# Mutating a nanobody against CMP-N-acetylneuraminic acid synthetase

The target is CMP-N-acetylneuraminic acid synthetase from Gammaproteobacteria.

Target sequence: MGDTGDILVVIPARGGSKRLPRKNVLPLAGKPLICWTIEAALEAKLNARIMVTSDDEEILAIARQYGSQGVTAYKRPDELATDTASTADVLIDAIKAEQAAGHDPKTLVLLQPTSPLRNAEDIRGALDVYREGRCENTVVTVCEVDHPTAWVGTIAEGARLEGIDLSGKRSQDYQKEYRLNGAVYVARVDWLVSSGVVFTERLCASVMQREHSVDVDELLDLRVCEAALSNQK

Starting nanobody: EVQLVESGGGLVQPGGSLRLSCAASGFTFEEFNFSWVRQAPGKGLEWVATIRVFKGSTDYVDSVKGRFTISRDNAKKSLYLQMNSLRAEDTAVYYCAKLSQGPAGPDYRGQGTLVTVSS

Folding the sequences together gives this model.
């Protein structure tokens, strides 16, 4: 088992969102979307510093409500809140802010607020995989695909469907496949800061339930999340 | 469609200098971070340097700090690596890499250019 050193949890949330305006503060089952992620991080009990990085004062005000529980509300530079801003640059800025405040994180945990159903056990599971890999390779969360990737293709000129398996195999006849779900990333800080990328050359995967793997991008996704939460009772 | 073409490699004596170039096409060059990576014979890829859009900041592996300089020219859609005070251990194939804007790693790498540092 590897030693993570000190852990920084980063929850990046900008105020702008084109497909779903104000996404990070829209209510999901009566609670702002970002709060699901903040509370999952707190419930994971990582003994970690937790930072919400945002350009938006409403989002920062929400994060400050958790300040007594150790959540830092950090105003990011406006240049890092644009549509073209790199996730790695946002994370490196967060790390450098923590270092300037006298901390020395060795492990970064990225939690995207658009995965509100990812819970504390999912976060702990990703860190367990990271430790088992001796804290060397980036861990990403994944879920099992709905359909074989052999059934995923493109539409070419003349409405031709290309790139699918025409063999007639049924879905259960393919080996299990997994997709990245964007919910948890665990990365080595020294690698991220020096290389400028989150992923190491090899990745390790932590498997999440598909029901925890909804990504919120449009209003329909919020409705899916609310339905999933209702069924958990 | 995305292309990265490295050039400027060659044979050079220890202590010499080379400037590597990477010509980019098929995407909006100025929106992306870039890195140089290298692969010495029989070894894995080693990260060398990164240049970022944010503040134009740069970072280098310790073994090249003070000797190598990464730079970019957005008008020419080109990335550069100025290599001074070259050493035998700098012998490698050098690749430029376009870095993705998401959390994923490099999303494209060129064919590379060989640098040989030898007497």
């Amino acid at each position: 088992m590897g030693d993570t050193g000190d852990i920084l949890v980063v929850i990046p949330a900008r105020g702008g969102s084109k497909r779903l305006p104000r996404k990070n503060v829209l209510p999901l089952a009566g609670k702002p979307l970002i709060c699901w992620t903040i509370e999952a991080a707190l419930e994971a009990k990582l003994n970690a510093r937790i930072m919400v990085t945002s350009d938006d004062e409403e989002i920062l005000a929400i994060a400050r409500q958790y300040g007594s529980q150790g959540v830092t509300a950090y105003k990011r530079p406006d240049e890092l809140a644009t549509d073209t801003a790199s996730t790695a640059d946002v994370l490196i800025d967060a790390i450098k802010a923590e270092q300037a405040a006298g901390h020395d994180p060795k492990t970064l945990v990225l939690l995207q607020p658009t995965s509100p159903l990812r819970n504390a056990e999912d976060i702990r599971g990703a860190l367990d995989v990271y430790r088992e890999g001796r804290c060397e390779n980036t861990v990403v969360t994944v879920c099992e695909v709905d359909h074989p990737t052999a059934w995923v293709g493109t539409i070419a000129e003349g409405a031709r469907l290309e790139g699918i398996d025409l063999s007639g195999k049924r879905s259960q006849d393919y080996q299990k496949e997994y997709r990245l779900n964007g919910a948890v990333y665990v990365a080595r800080v020294d690698w991220l800061v020096s290389s400028g990328v989150v992923f190491t050359e090899r990745l390790c995967a932590s498997v999440m339930q598909r029901e925890h793997s909804v990504d919120v991008d449009e209003l329909l996704d919020l409705r899916v999340c609310e339905a999933a939460l209702s069924n958990q009772k | 469609e995305v292309q990265l073409v490295e050039s400027g490699g060659g044979l050079v004596q220890p202590g010499g200098s080379l400037r590597l170039s990477c010509a980019a096409s098929g995407f909006t060059f100025e929106e992306f971070n870039f890195s140089w990576v290298r692969q010495a014979p029989g070894k894995g890829l080693e990260w060398v340097a990164t240049i970022r859009v944010f503040k134009g900041s740069t970072d280098y592996v310790d073994s090249v700090k003070g000797r190598f300089t990464i730079s970019r020219d957005n008008a020419k859609k080109s990335l550069y690596l100025q290599m001074n005070s070259l050493r035998a251990e700098d012998t490698a194939v050098y690749y430029c890499a376009k870095l993705s804007q998401g959390p994923a790693g490099p999303d494209y790498r060129g064919q590379g250019t060989l640098v040989t540092v030898s007497s």

All structures and binding outcomes here are computed predictions rather than measurements.

## 1. Mutant F54->M

Can a flexible methionine stand in for a phenylalanine in the binder's CDR2?

Prediction: Predicted affinity falls sharply, so the starting design remains the incumbent. F54 rests against target P77, E79, L80 and D89, whereas the mutant cannot be placed with confidence. Methionine is also hydrophobic, which suggests that the flat ring itself matters.

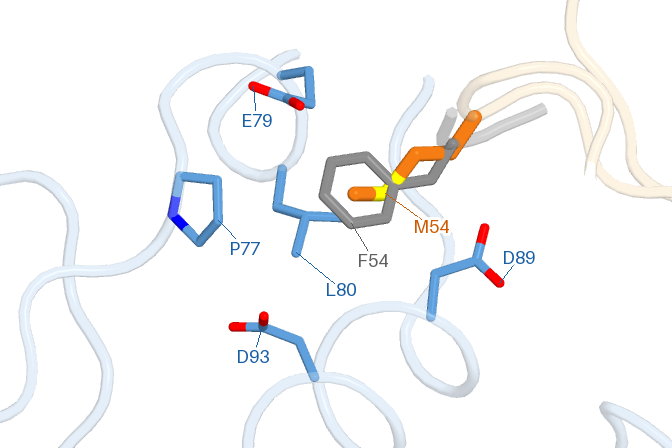
F54->M is shown with the old side chain gray, the new one orange, and target P77, E79, L80, D89 and D93 blue. In every panel, a dashed line is a polar contact in that particular model; the text counts only contacts that most of the models share.

## 2. Mutant F32->Y + Q101->N

What happens when CDR1 gains a hydroxyl and a CDR3 amide is shortened?

Prediction: Predicted affinity rises, and this mutant becomes the incumbent. Like Q101, N101 hydrogen-bonds to the backbone of target T84 and, through its own backbone, to T87, but its packing shifts from T84 to S86. Binder position 32 has no stable target contact in either form. The shorter amide may fit this loop better, though neither mutation can be credited alone.

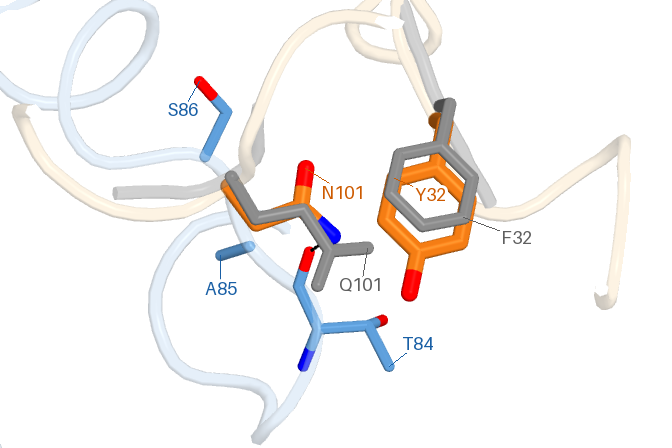
F32->Y + Q101->N is shown with target T84, A85 and S86.

## 3. Mutant F54->P + A104->P

How does the binder respond to prolines in both CDR2 and CDR3?

Prediction: Predicted affinity is far lower, and the incumbent stays. A104 meets only target F199, while P104 also reaches T87, L110, Y185 and V198, and backbone hydrogen bonds appear elsewhere. But P54 loses the ring's contacts, and binder T50, R52 and N101 lose their packing against target S195, I92 and S86, respectively. These losses seem to outweigh the gains.

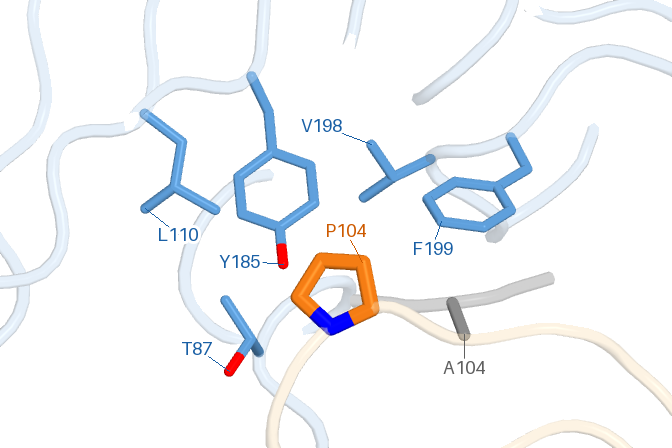
A104->P is shown with target T87, L110, Y185, V198 and F199.

## 4. Mutant F54->K + G105->A

What about a positive charge in CDR2 and an extra methyl in CDR3?

Prediction: The pair is predicted to diminish binding greatly and is dropped. In the incumbent, F54 lies against target P77, E79, L80 and D89, and G105 grazes F199; the mutant has no reliable binding mode. Nearby acids might attract lysine, yet perhaps cannot repay the lost ring. The alanine may also contribute.

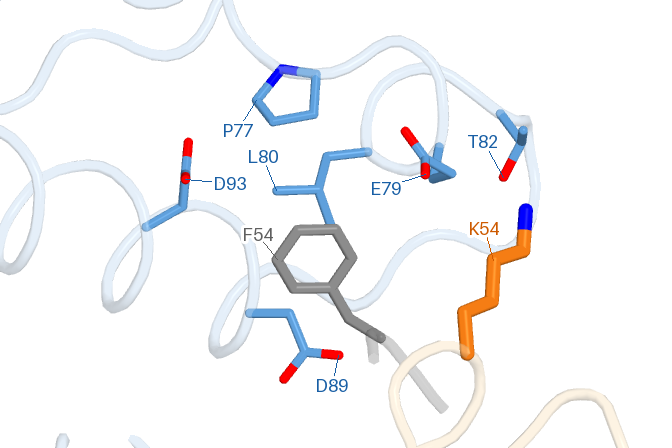
F54->K is laid onto the earlier design's pose, beside target P77, E79, L80, T82, D89 and D93.

## 5. Mutant L99->V

Does it matter if a CDR3 leucine shrinks to valine?

Prediction: Predicted affinity falls steeply, so leucine stays. L99 sits against target V197, and with valine the complex becomes uncertain. A shorter side chain that branches nearer the backbone plausibly fits that hydrophobic partner poorly.

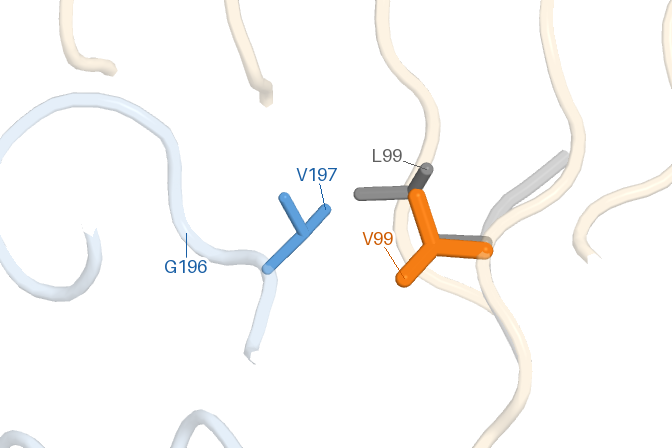
L99->V is shown with target G196 and V197.

## 6. Mutant G102->N + P103->N

What do adjacent asparagines do in CDR3?

Prediction: They leave predicted affinity much lower and are not kept. G102 lightly brushes target T87, and P103 leans on T87 and Y185; the mutant's contacts cannot be assigned reliably. Glycine permits unusual backbone angles and proline restricts them, so replacing both may reshape the loop.

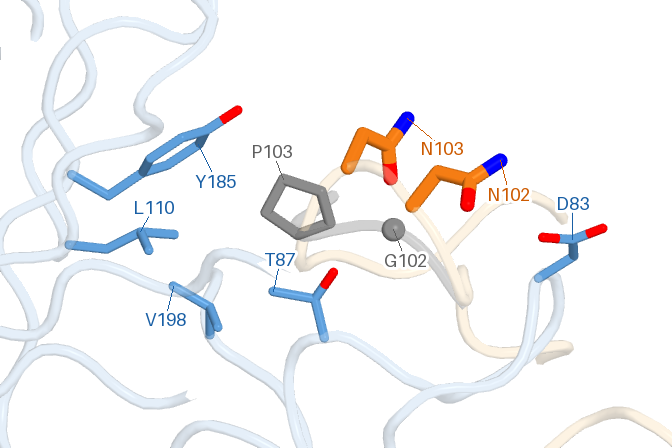
G102->N + P103->N is shown with target D83, T87, L110, Y185 and V198.

## 7. Mutant N33->R

How does a long, positive arginine compare with asparagine in CDR1?

Prediction: Arginine is predicted to diminish binding severely, and the incumbent holds. N33 hydrogen-bonds to target D89, but the mutant finds no convincing placement. Although a salt bridge is conceivable, binder R52 already pairs with D89, and another arginine may crowd the site.

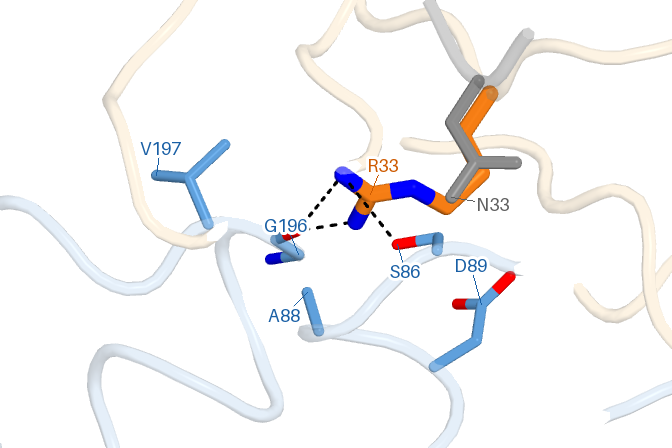
N33->R is shown with target S86, A88, D89, G196 and V197.

## 8. Mutant P103->T + G105->M

What follows when CDR3 trades proline for threonine and glycine for methionine?

Prediction: Predicted affinity falls far below the incumbent's, and neither mutation is retained. P103 contacts target T87 and Y185 while G105 skims F199; afterward, the docking is uncertain. Lost rigidity, added bulk or both could be responsible.

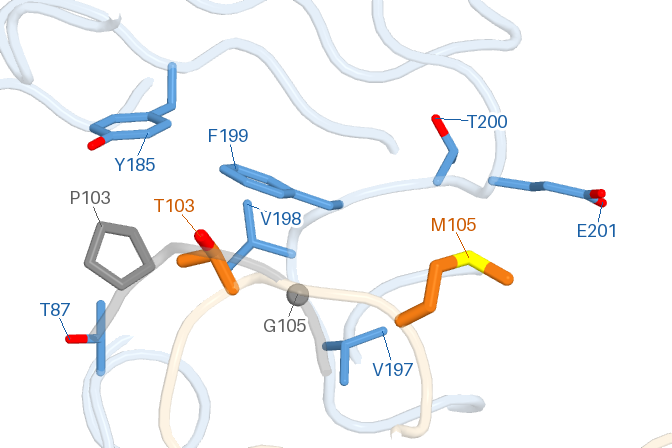
P103->T + G105->M is shown with target T87, Y185 and V197 through E201.

## 9. Mutant E31->K + A104->F

What comes of reversing a CDR1 charge while adding a ring to CDR3?

Prediction: Predicted affinity is much lower, leaving the incumbent in place. K31 touches target T84 as E31 does. F104 keeps alanine's contact with target F199 and adds L180, and the backbone of binder L45 gains a hydrogen bond to target E201. These contacts do not explain the decline.

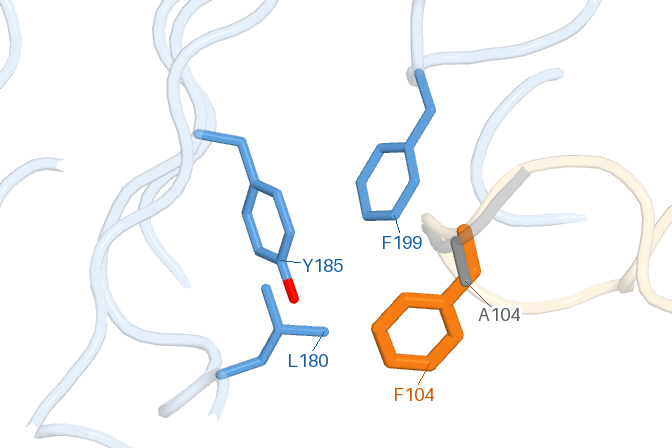
A104->F is shown with target L180, Y185 and F199.

## 10. Mutant F54->Y + A104->G

Suppose the CDR2 ring gains a hydroxyl and CDR3 loses a methyl: what then?

Prediction: The pair is predicted to boost binding and gives the new incumbent. Y54 preserves the ring's contacts with target P77, E79, L80 and D89. G104 exchanges alanine's packing against target F199 for glancing contact with V197, V198 and F199. Tyrosine may suit a partly acidic patch, or glycine may relax the loop; their effects are not separated.

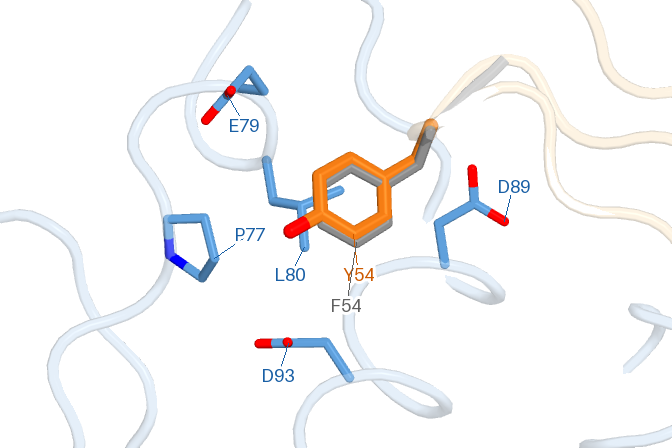
F54->Y is shown with target P77, E79, L80, D89 and D93.

## 11. Mutant Y54->P + G102->D

How does proline in CDR2 fare alongside aspartate in CDR3?

Prediction: Predicted affinity falls heavily, and both are discarded. Y54 covers the target patch around P77 and L80, and G102 just reaches T87; no dependable complex emerges for the mutant. Proline removes the aromatic surface, while aspartate adds charge and limits backbone freedom, so either could be costly.

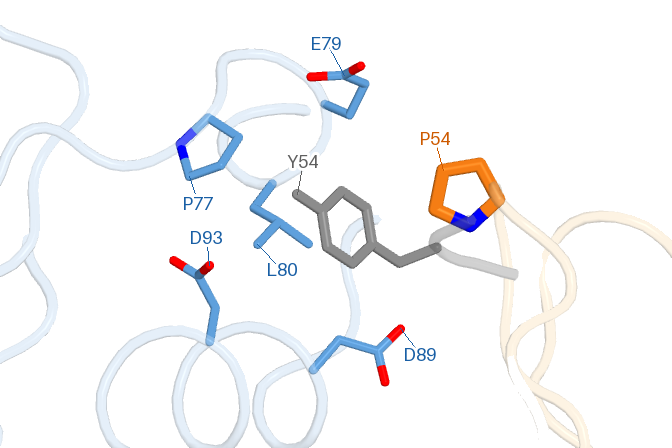
Y54->P is laid onto the earlier design's pose, beside target P77, E79, L80, D89 and D93.

## 12. Mutant L99->F + G104->W

What is the effect of two aromatic side chains in CDR3?

Prediction: The incumbent stands, as the mutant's predicted affinity is far lower. L99 meets target V197, and G104 passes lightly over V197, V198 and F199. With both rings present the binder's position is unresolved, possibly because this hydrophobic stretch offers too little room.

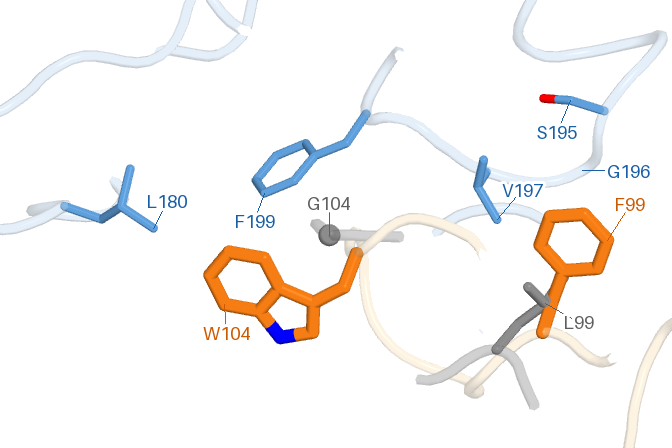
L99->F + G104->W is shown with target L180, S195, G196, V197 and F199.

## 13. Mutant S57->A

Does removing a serine hydroxyl from CDR2 change anything?

Prediction: Predicted affinity is higher, and the mutant takes over as incumbent. Neither S57 nor A57 contacts the target consistently. Elsewhere, binder R52 no longer lies close to target K96, which is also positive. Eased repulsion could explain the gain, but the link is indirect.

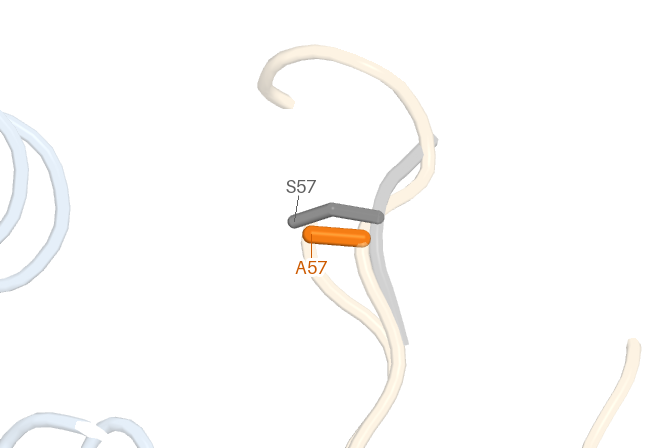
S57->A is shown with no target residue near enough to draw.

## 14. Mutant L99->W

Can tryptophan, with its broad hydrophobic face, replace the CDR3 leucine?

Prediction: It is predicted to diminish binding greatly, so L99 remains. Leucine's contact with target V197 gives way to an ill-defined complex. Since the smaller valine also fares badly, this site appears to select for size and shape beyond hydrophobicity.

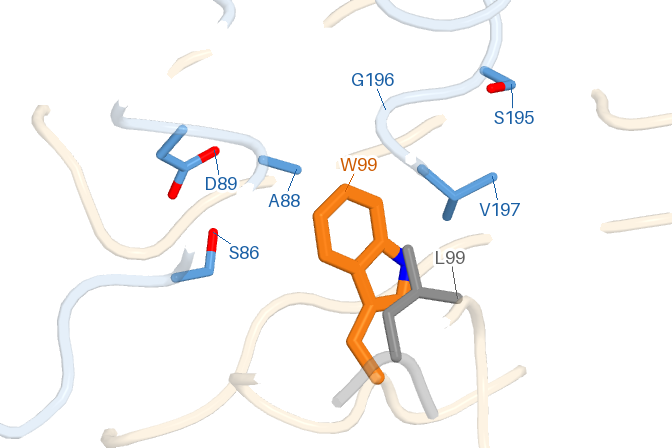
L99->W is shown with target S86, A88, D89, S195, G196 and V197.

## 15. Mutant Y54->N

What if a small polar amide replaces the CDR2 tyrosine?

Prediction: Predicted affinity falls a long way, and tyrosine is kept. Y54 spans target P77, E79, L80 and D89, while the mutant has no trustworthy placement. Asparagine can form hydrogen bonds but probably lacks the surface needed to cover this patch.

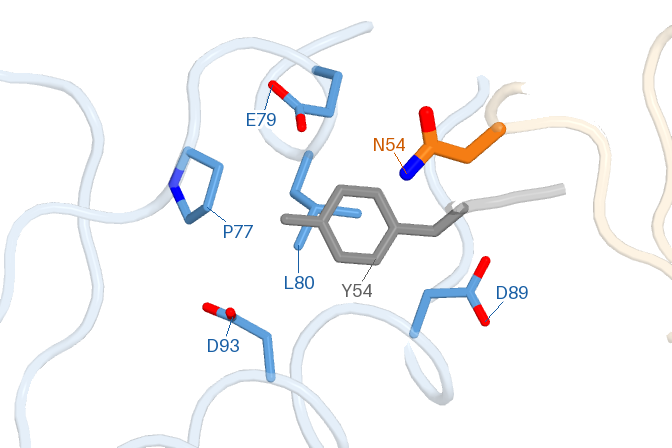
Y54->N is shown with target P77, E79, L80, D89 and D93.

## The resulting design and what the target wants

The best design carries F32->Y + F54->Y + S57->A + Q101->N + A104->G. Its predicted affinity is far higher than the starting design's, and its interface is modelled with confidence.

Final sequence: EVQLVESGGGLVQPGGSLRLSCAASGFTFEEYNFSWVRQAPGKGLEWVATIRVYKGATDYVDSVKGRFTISRDNAKKSLYLQMNSLRAEDTAVYYCAKLSNGPGGPDYRGQGTLVTVSS

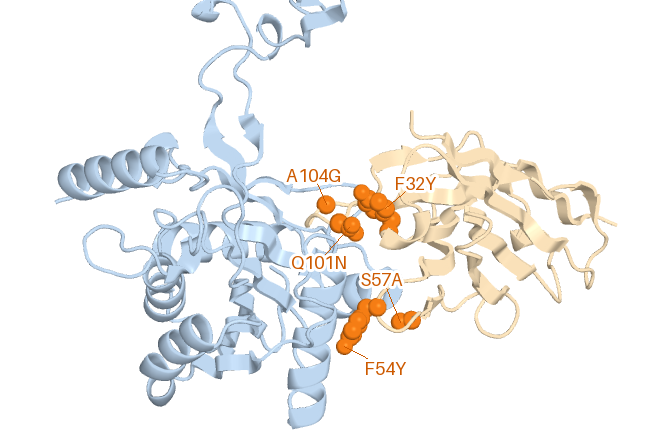
The final complex is shown with the target pale blue, the binder pale orange, and side chains that differ from the start as orange spheres.

The predictions favor an aromatic ring at binder position 54, against target P77, E79, L80 and D89, and a medium-sized leucine at 99, against V197. They also favor the compact N33 for hydrogen bonding to target D89.

In CDR3, the favored arrangement has N101 hydrogen-bonded to target T84 and T87, P103 against Y185, and small residues at binder positions 102, 104 and 105. That evidence comes from paired mutations, so individual roles are less certain. Away from direct contact, alanine is preferred to serine at 57.

Several untested binder positions complete the modelled interface. R52 forms a salt bridge with target D89 and rests against I92, T50 hydrogen-bonds to the backbone of target S195, and W47 lies against target W191, S194 and S195.

The predictions argue against removing the ring at 54, resizing 99, putting arginine at 33 or, more tentatively, adding bulk from 102 to 105, even where that creates new contacts.